# A minibinder against a putative acetyltransferase from Streptomycetaceae

Target sequence: MEPNVTDATHLRHYRADDVNDPFRQMLIAIHAEVYADVMDDEFNQRFPWFVNHWSSMEGFSCVVAYDGQEPIGFIYGAPLSAGREWWREHIVPAPEDSSTFAVSELMVRPAWQKQGHSTRLHDELVADRPEALAVLLVDTEHPKVQALYESWGYAKVGDRRPFADSPLYAVMVRELS

Starting binder, 63 residues: SEIFLIRSLYMLFQIIFDLKDSGAPPEEIKEMIEFALKMMKKHGEDENSELYKELKELYEELQ

Here is the predicted structure of the unmutated complex.
């Protein structure tokens, strides 16, 4: 019954000055739990390295949800370099203000899933972003997840298959202001 | 039932170019390019793709 008590949860926003080894280990531990069944994948094995790189980026932002003292999920992202926006091949011509914040990772521990935490995490992450756009990728074989992102104001602008044997991803974009 | 943002080649490319733009040691950039090229080949990416060519050019530039 405890996971259904949203009044006991709170959010904490982490930025460059908040990044340290305990912070990174917290994210790594959540990832290891969420991806336990697929940790033999080389991308998943590299998650500690990816955390270190994203958390070192200028403009990095992360929101962590807590149930009491228990970290239960997180979302993070950073601005994309000009010309490297994930939507670039799908929106032609590019908008006049092309500044883009990428939502790079979002995960919620299994016991707290389906309780609205992802929405709260996302809303806090993007609330004060100065960029014109946000972008994310979603596996098209997960229509409920795509619908959730649509409910957040994202619209699909194109598809991608990063590998020949990978899922087809929707590139989804939202205006931030 | 889980919310996923799937790691992809684009995230790996973003990281490689962020390392370059931030002035990371060339060895670190080359290691990540090698990993990206390995994953592209493992998953059937055509060596004639624009992404593959761009990484290969960067790798050779760092020699």
């Amino acid at each position: 019954m405890e996971p259904n008590v949203t009044d006991a949860t709170h959010l904490r926003h982490y930025r460059a000055d908040d990044v340290n080894d305990p912070f990174r280990q917290m994210l790594i531990a959540i990832h290891a739990e969420v991806y336990a069944d697929v940790m033999d994948d080389e991308f998943n094995q590299r998650f500690p390295w990816f955390v270190n790189h994203w958390s070192s980026m200028e403009g990095f932002s992360c929101v962590v949800a807590y149930d009491g003292q228990e970290p239960i999920g997180f979302i993070y992202g950073a601005p994309l370099s000009a010309g490297r926006e994930w939507w670039r091949e799908h929106i032609v011509p590019a908008p006049e203000d092309s500044s883009t914040f990428a939502v790079s990772e979002l995960m919620v521990r299994p016991a707290w899933q389906k309780q609205g935490h992802s929405t709260r995490l996302h809303d806090e992450l993007v609330a004060d972003r100065p960029e014109a756009l946000a972008v994310l990728l979603v596996d098209t074989e997960h229509p409920k997840v795509q619908a959730l992102y649509e409910s957040w104001g994202y619209a699909k602008v194109g598809d991608r298959r990063p590998f020949a044997d990978s899922p087809l991803y929707a590139v989804m974009v939202r205006e931030l202001s | 039932s889980e919310i996923f943002l799937i790691r992809s080649l684009y995230m790996l490319f973003q990281i490689i170019f962020d390392l370059k733009d931030s002035g990371a040691p060339p060895e670190e950039i080359k290691e990540m390019i090698e990993f990206a090229l390995k994953m592209m080949k493992k998953h059937g990416e055509d060596e004639n793709s624009e992404l593959y060519k761009e990484l290969k050019e960067l790798y050779e530039e760092l020699q």

The site on this putative acetyltransferase was rich in aromatic residues. Target helices supplied F43, F47, W49, F50, H53 and W54, strands supplied E105, L137, D139 and Y169, and loops added R84, W86, P162 and F163. The starting binder, a helical design, could not be placed on the target with confidence.

All structures and binding changes described here came from computer modelling, and none was measured. Each variant was built from, and compared with, the best design up to that point, called the reference.

## The binder's helices and N-terminal loop

Variant 1 changed E to S at position 28, F to Q at position 35 and K to H at position 38, and predicted binding was weaker. The edits removed two charges and a large hydrophobic ring from the binder's second helix. Neither design had a reliable placement, so no contact could explain the loss.

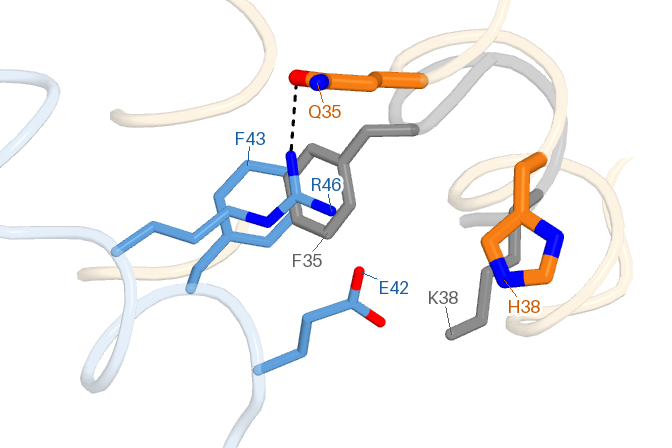
F to Q at position 35 and K to H at position 38, with old side chains in gray, new ones in orange, and target E42, F43 and R46 in blue. Only one of the repeated predictions is pictured each time, with dashes for its possible hydrogen bonds; the text follows the consensus of the predictions, so the two can differ.

Variant 2 combined I to V at position 15 with F to N at position 35, for a predicted loss. Both edits trimmed hydrophobic bulk, from the first and second helices respectively, and the binding mode remained undefined. Two losing variants had now replaced binder F35 with an amide, though neither did so in isolation.

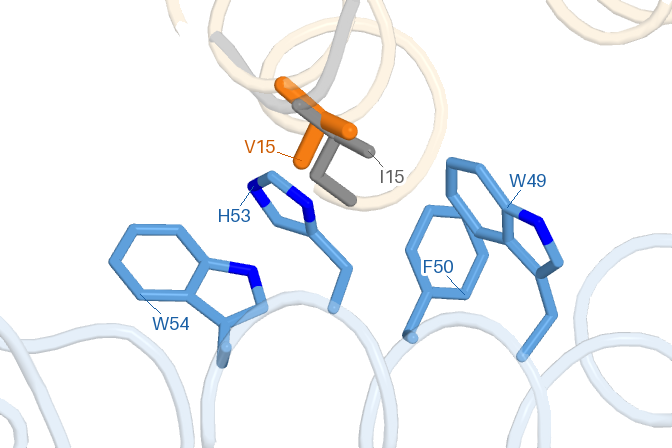
I to V at position 15, with target W49, F50, H53 and W54.

In variant 3, I to R at position 3 and E to I at position 28 left computed binding about the same. The binder could now be placed: R3, in its N-terminal loop, lay against target V34 and Y35, hydrogen-bonded to the V34 backbone and formed a salt bridge with target D37. Binder I28 made no consistent contact. These plausible interactions brought no net benefit, and the edits were dropped.

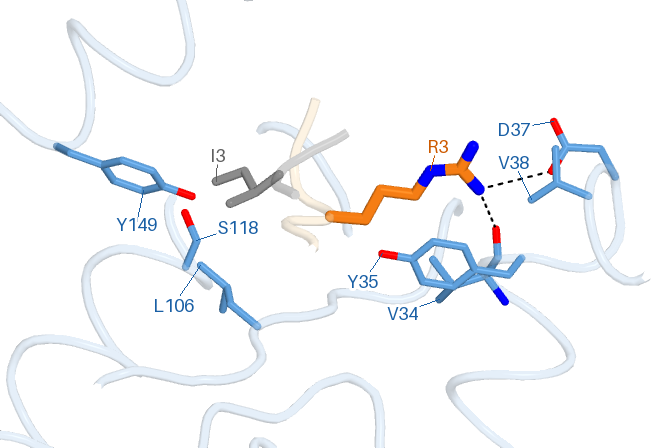
I to R at position 3, with target residues including V34, Y35 and D37.

Variant 4, with I to P at position 15 and M to L at position 32, made no appreciable difference to predicted binding. Proline usually disrupts a helix, whereas leucine is a conservative substitute for methionine. With the placement uncertain before and after, the result said little about whether the first helix tolerated proline.

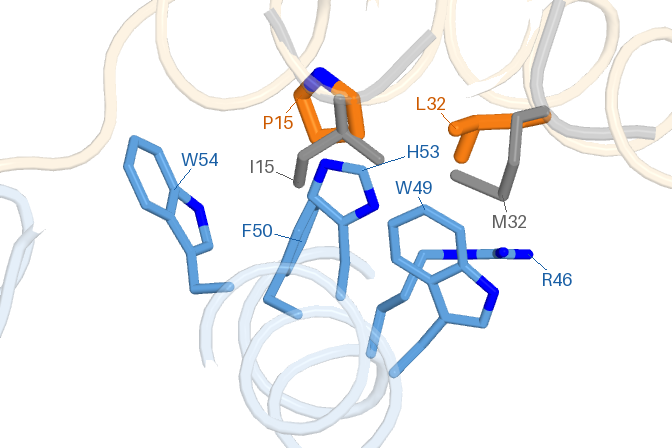
I to P at position 15 and M to L at position 32, with target R46, W49, F50, H53 and W54.

Variant 5 changed F to E at position 4 and I to V at position 6, and computed binding held level. Binder V6, at the start of the first helix, rested on target strand residues L137, V138 and Y169. Binder E4 only grazed a largely nonpolar group that included target Y35, L106 and V145, which probably offered a carboxylate little.

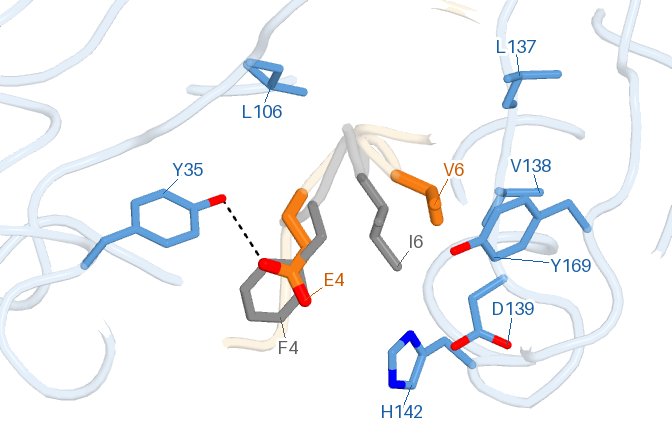
F to E at position 4 and I to V at position 6, with target Y35, L106, L137, V138 and Y169.

## The first helix and the target's aromatic surface

Variant 6 paired I to A at position 6 with R to M at position 7, leaving predicted binding essentially unchanged. The methyl group of binder A6 sat against target Y169. Binder M7, lacking arginine's charge and hydrogen-bond donors, found no lasting partner.

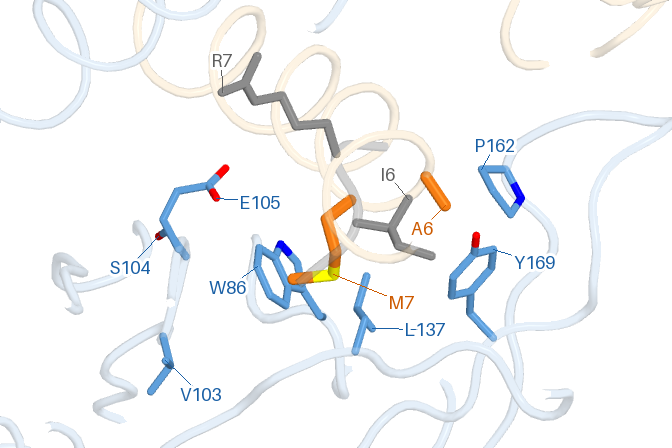
I to A at position 6 and R to M at position 7, with target W86, E105, L137, P162 and Y169.

Variant 7 carried Y to V at position 10, E to L at position 45 and E to A at position 54, with neither a predicted gain nor a loss. It removed a ring from the first helix and acidic groups from a loop and the third helix. No dependable arrangement of the complex emerged to interpret.

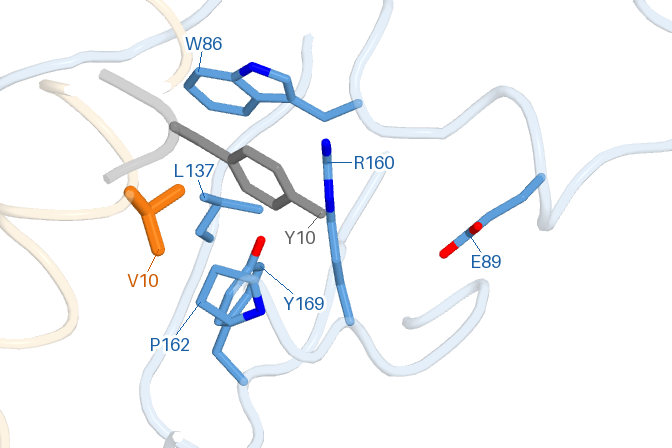
Y to V at position 10, with target W86, L137, R160, P162 and Y169.

In variant 8, R to L at position 7, G to L at position 44 and E to F at position 54 were predicted to diminish binding. All three introduced hydrophobic side chains, one in place of a flexible loop glycine. The binder's position stayed unresolved, and so did the cause.

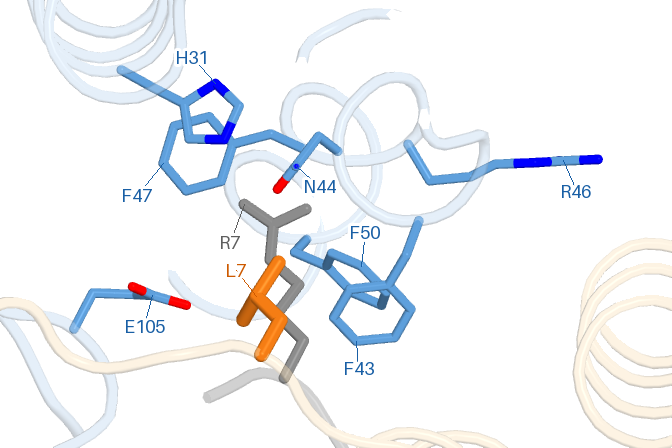
R to L at position 7, with target H31, N44, F47, F50 and E105.

Variant 9 changed E to T at position 2 and I to W at position 15, and predicted binding stayed close to the reference. Binder W15 lay among target W49, F50, H53, W54 and M57, chemically suitable company for an indole, while binder T2 had no persistent contact. The contacts did not explain why this packing earned nothing.

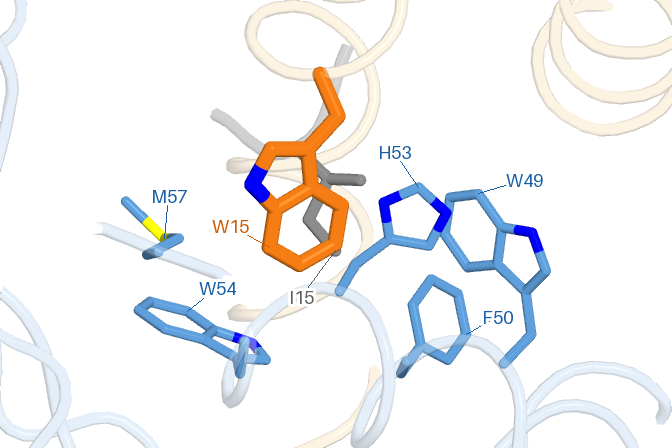
I to W at position 15, with target W49, F50, H53, W54 and M57.

With R to Y at position 7 and L to T at position 19, variant 10 was also on a par with the reference in computed binding. Binder Y7 hydrogen-bonded to target H31 and pressed against target F43, F47, F50 and E105, and binder T19 brushed target H53. Tyrosine suited the rings but could not balance the glutamate's charge, perhaps an even trade. The starting design remained the reference.

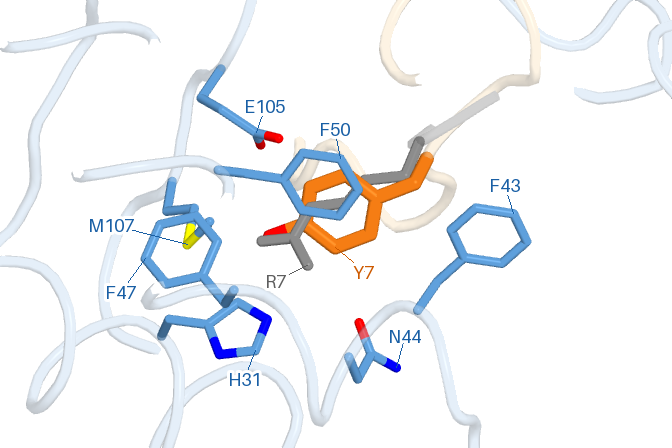
R to Y at position 7, with target H31, F43, F47, F50 and E105.

Variant 11 combined I to A at position 6 with M to Q at position 11, and predicted binding was far stronger. The binder took up a defined position, with its A6 against target Y169 and its Q11 against target W54 and W86. A small residue at position 6 may have let the helix approach closely, and glutamine's flat amide can lie well against tryptophan. Alanine had brought no gain in variant 6, but there binder R7 was removed too, so neither edit could take sole credit. Both were carried forward in the new reference.

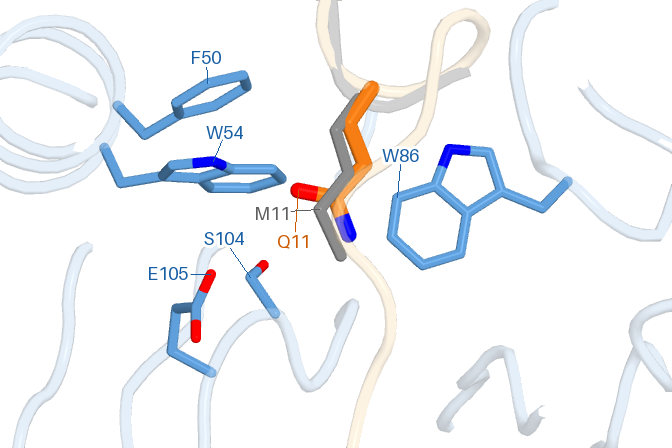
M to Q at position 11, with target F50, W54, W86, S104 and E105.

Variant 12 changed L to Y at position 5, S to A at position 8 and F to W at position 17, and computed binding went down. Binder L5 had nestled against target V103 through L106, L136 and Y149. The binder now shifted, putting Y5 on target F43 and F163. Binder A8 met target F43 and F50, where serine had made only glancing contacts, and binder W17 lay on target R84 as phenylalanine had.

In the move, binder I3 gained contacts with target D139, H142 and Y169, but binder R7 lost its hydrogen bonds to target H31 and N44 and its contact with target F47. The new interactions apparently did not repay those given up.

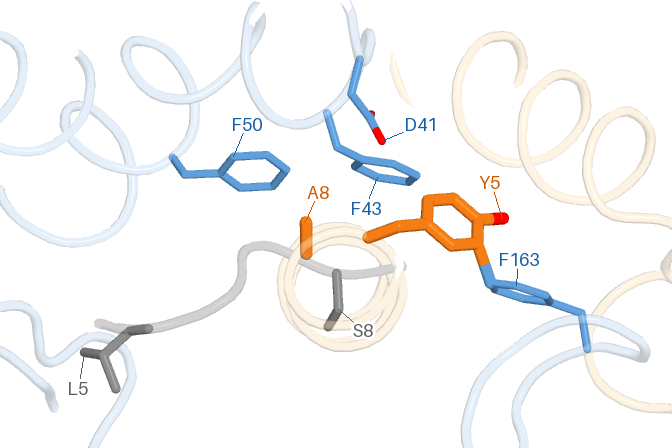
L to Y at position 5 and S to A at position 8, with the old binder laid onto the new pose beside target D41, F43, F50 and F163.

## The second helix and the adjoining loop

In variant 13, F to Q at position 35 and E to Q at position 45 produced a large predicted loss. Binder F35 had been seated among target E42, F43, R46 and W49, whereas binder E45 only skimmed the target loop from P162 to A164. After the edits, the binder could no longer be placed reliably. Loss of the ring seemed the likelier cause, consistent with variants 1 and 2, although other edits accompanied it every time.

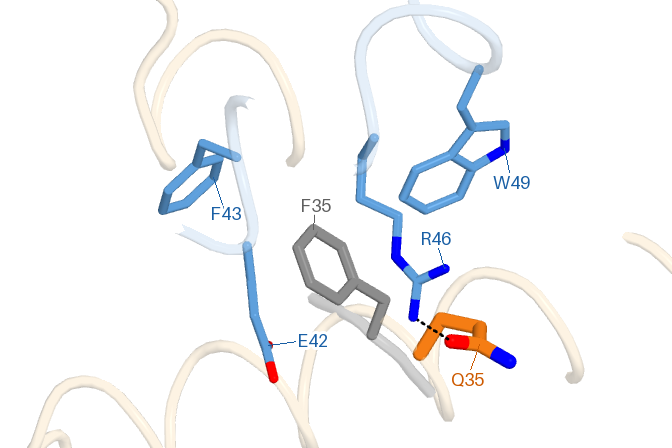
F to Q at position 35, with target E42, F43, R46 and W49.

Variant 14 introduced L to N at position 19, M to N at position 39 and H to G at position 43, which were predicted to destabilize the complex greatly. In the reference, binder M39 lay against target E42, F43 and F163, and binder H43 touched target F163 and hydrogen-bonded to target D165. Binder L19 scarcely reached target H53. The defined binding mode again disappeared, plausibly because asparagine and glycine could not cover the two phenylalanines. Both also favor helices less than the residues they replaced.

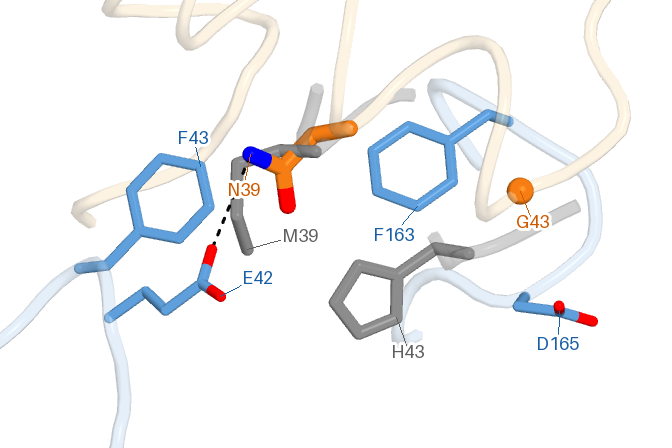
M to N at position 39 and H to G at position 43, with target E42, F43, F163 and D165.

## The binder's N-terminal end and target E105

Variant 15 changed F to L at position 4, Q to F at position 11 and E to M at position 45, giving weaker predicted binding. Binder F4 had contacted target L106 and made a backbone hydrogen bond to target Y149, whereas L4 lay on target Y35. Binder F11 kept target W86 but lost W54, and binder M45 held no steady contact. Binder L12 picked up target F43 and F50, but binder L5 lost target L136 and binder R7 lost target H31 and F47. The larger ring at position 11 may have unseated the helix, though the edits could not be separated.

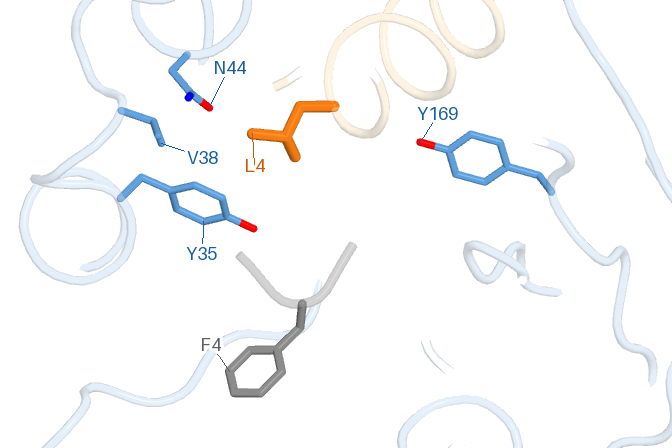
F to L at position 4, with the old binder laid onto the new pose beside target Y35, V38, N44 and Y169.

In variant 16, R to G at position 7, Y to P at position 10 and F to W at position 17 sent computed binding down. Binder R7 had formed a salt bridge with target E105, hydrogen-bonded to target H31 and N44, and run along target F47 and F50. Glycine kept only faint contact with F50 and E105. Binder P10 retained tyrosine's contact with target P162 and traded target R160 for L137 and Y169, while position 17 stayed on target R84.

New contacts from binder F4 and L12 did not compensate. Losing the arginine's interactions and putting two poor helix formers into the first helix were both credible causes. Variant 11 remained the reference.

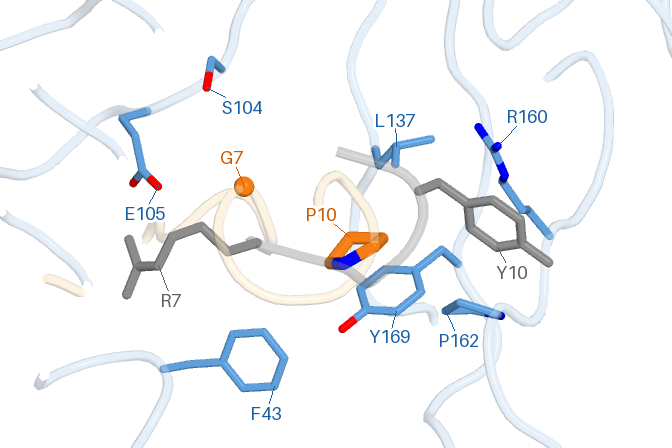
R to G at position 7 and Y to P at position 10, with target E105, L137, R160, P162 and Y169.

Variant 17 changed I to R at position 3, L to H at position 5 and S to K at position 8, for a large predicted gain. The binder shifted. Where its S8 had only brushed target F43, L137 and P162, K8 lay along target F43 and F50 and formed a salt bridge with target E105. Lysine seemed well suited, offering a hydrocarbon stem to the rings and a charged tip to the acid. Binder H5 left the patch leucine had occupied, hydrogen-bonding to target D41 and resting on target F43. Position 3 gave up target Y35 and only just reached target D41.

Binder F4 also gained target P162 and F163, although binder E2 came close to the like charge of target D41. Binder R7 lost the same contacts as in variant 12, so those were evidently dispensable, but it kept its salt bridge to target E105. K8 offered the most persuasive explanation, without being tested alone. All three edits were kept.

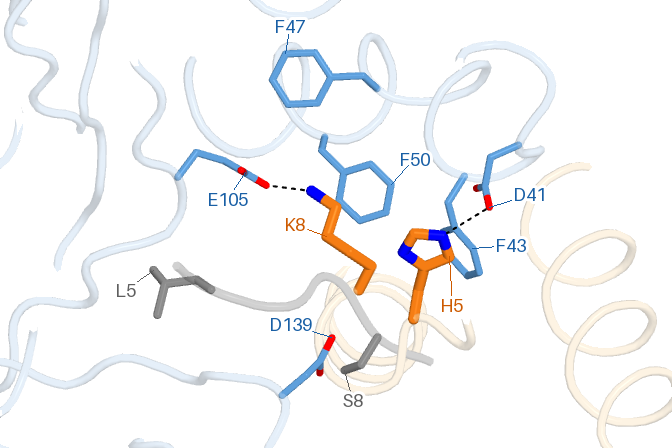
L to H at position 5 and S to K at position 8, with the old binder laid onto the new pose beside target D41, F43, F50 and E105.

## The whole interface

Variant 17 was the best design overall, with a confidently modelled interface and far stronger predicted binding than the start. It carried A6 and Q11 from variant 11, together with R3, H5 and K8.

Final binder: SERFHARKLYQLFQIIFDLKDSGAPPEEIKEMIEFALKMMKKHGEDENSELYKELKELYEELQ

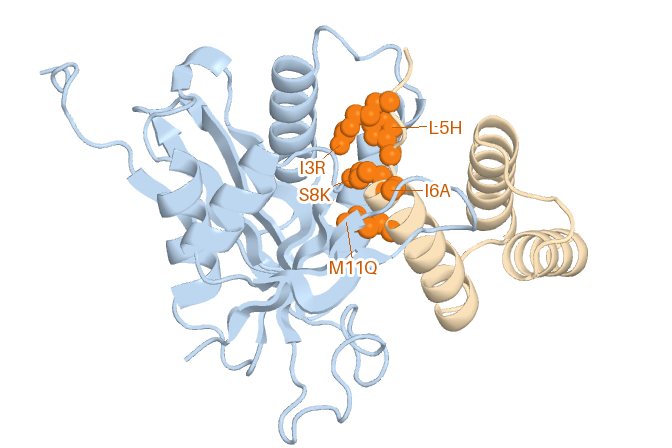
The final complex, with the target in pale blue, the binder in pale orange and side chains that differ from the start as orange spheres.

The predictions favored a binder that covered the target's aromatic surface and paired with the charges in and around it. On the first helix, that meant long, positive side chains at positions 7 and 8, both reaching target E105. It also meant small alanine at position 6, against target P162 and Y169, together with glutamine at position 11, which ended up on target F50. In the binder's N-terminal loop, F4 covered target P162 and F163, and H5 supplied a polar ring for target D41 and F43.

Unchanged residues carried much of the remaining interface. The predictions favored keeping bulky hydrophobic side chains at binder positions 35 and 39, over target F43 and its neighbors, and binder Y10 covered target W86, L137 and Y169. Binder D18 and D21 paired with target R84, and binder K38 and K42 with target E42, though these salt bridges were never tested individually.

The edits to avoid, all judged in combination with others, were amides at positions 35 and 39, glycine or proline at helical positions 7, 10 and 43, and leucine at position 7. Extra aromatic bulk brought no predicted gain in any variant that carried it. The predictions instead favored side chains that combined close packing with a polar or charged group suited to the neighboring target residue.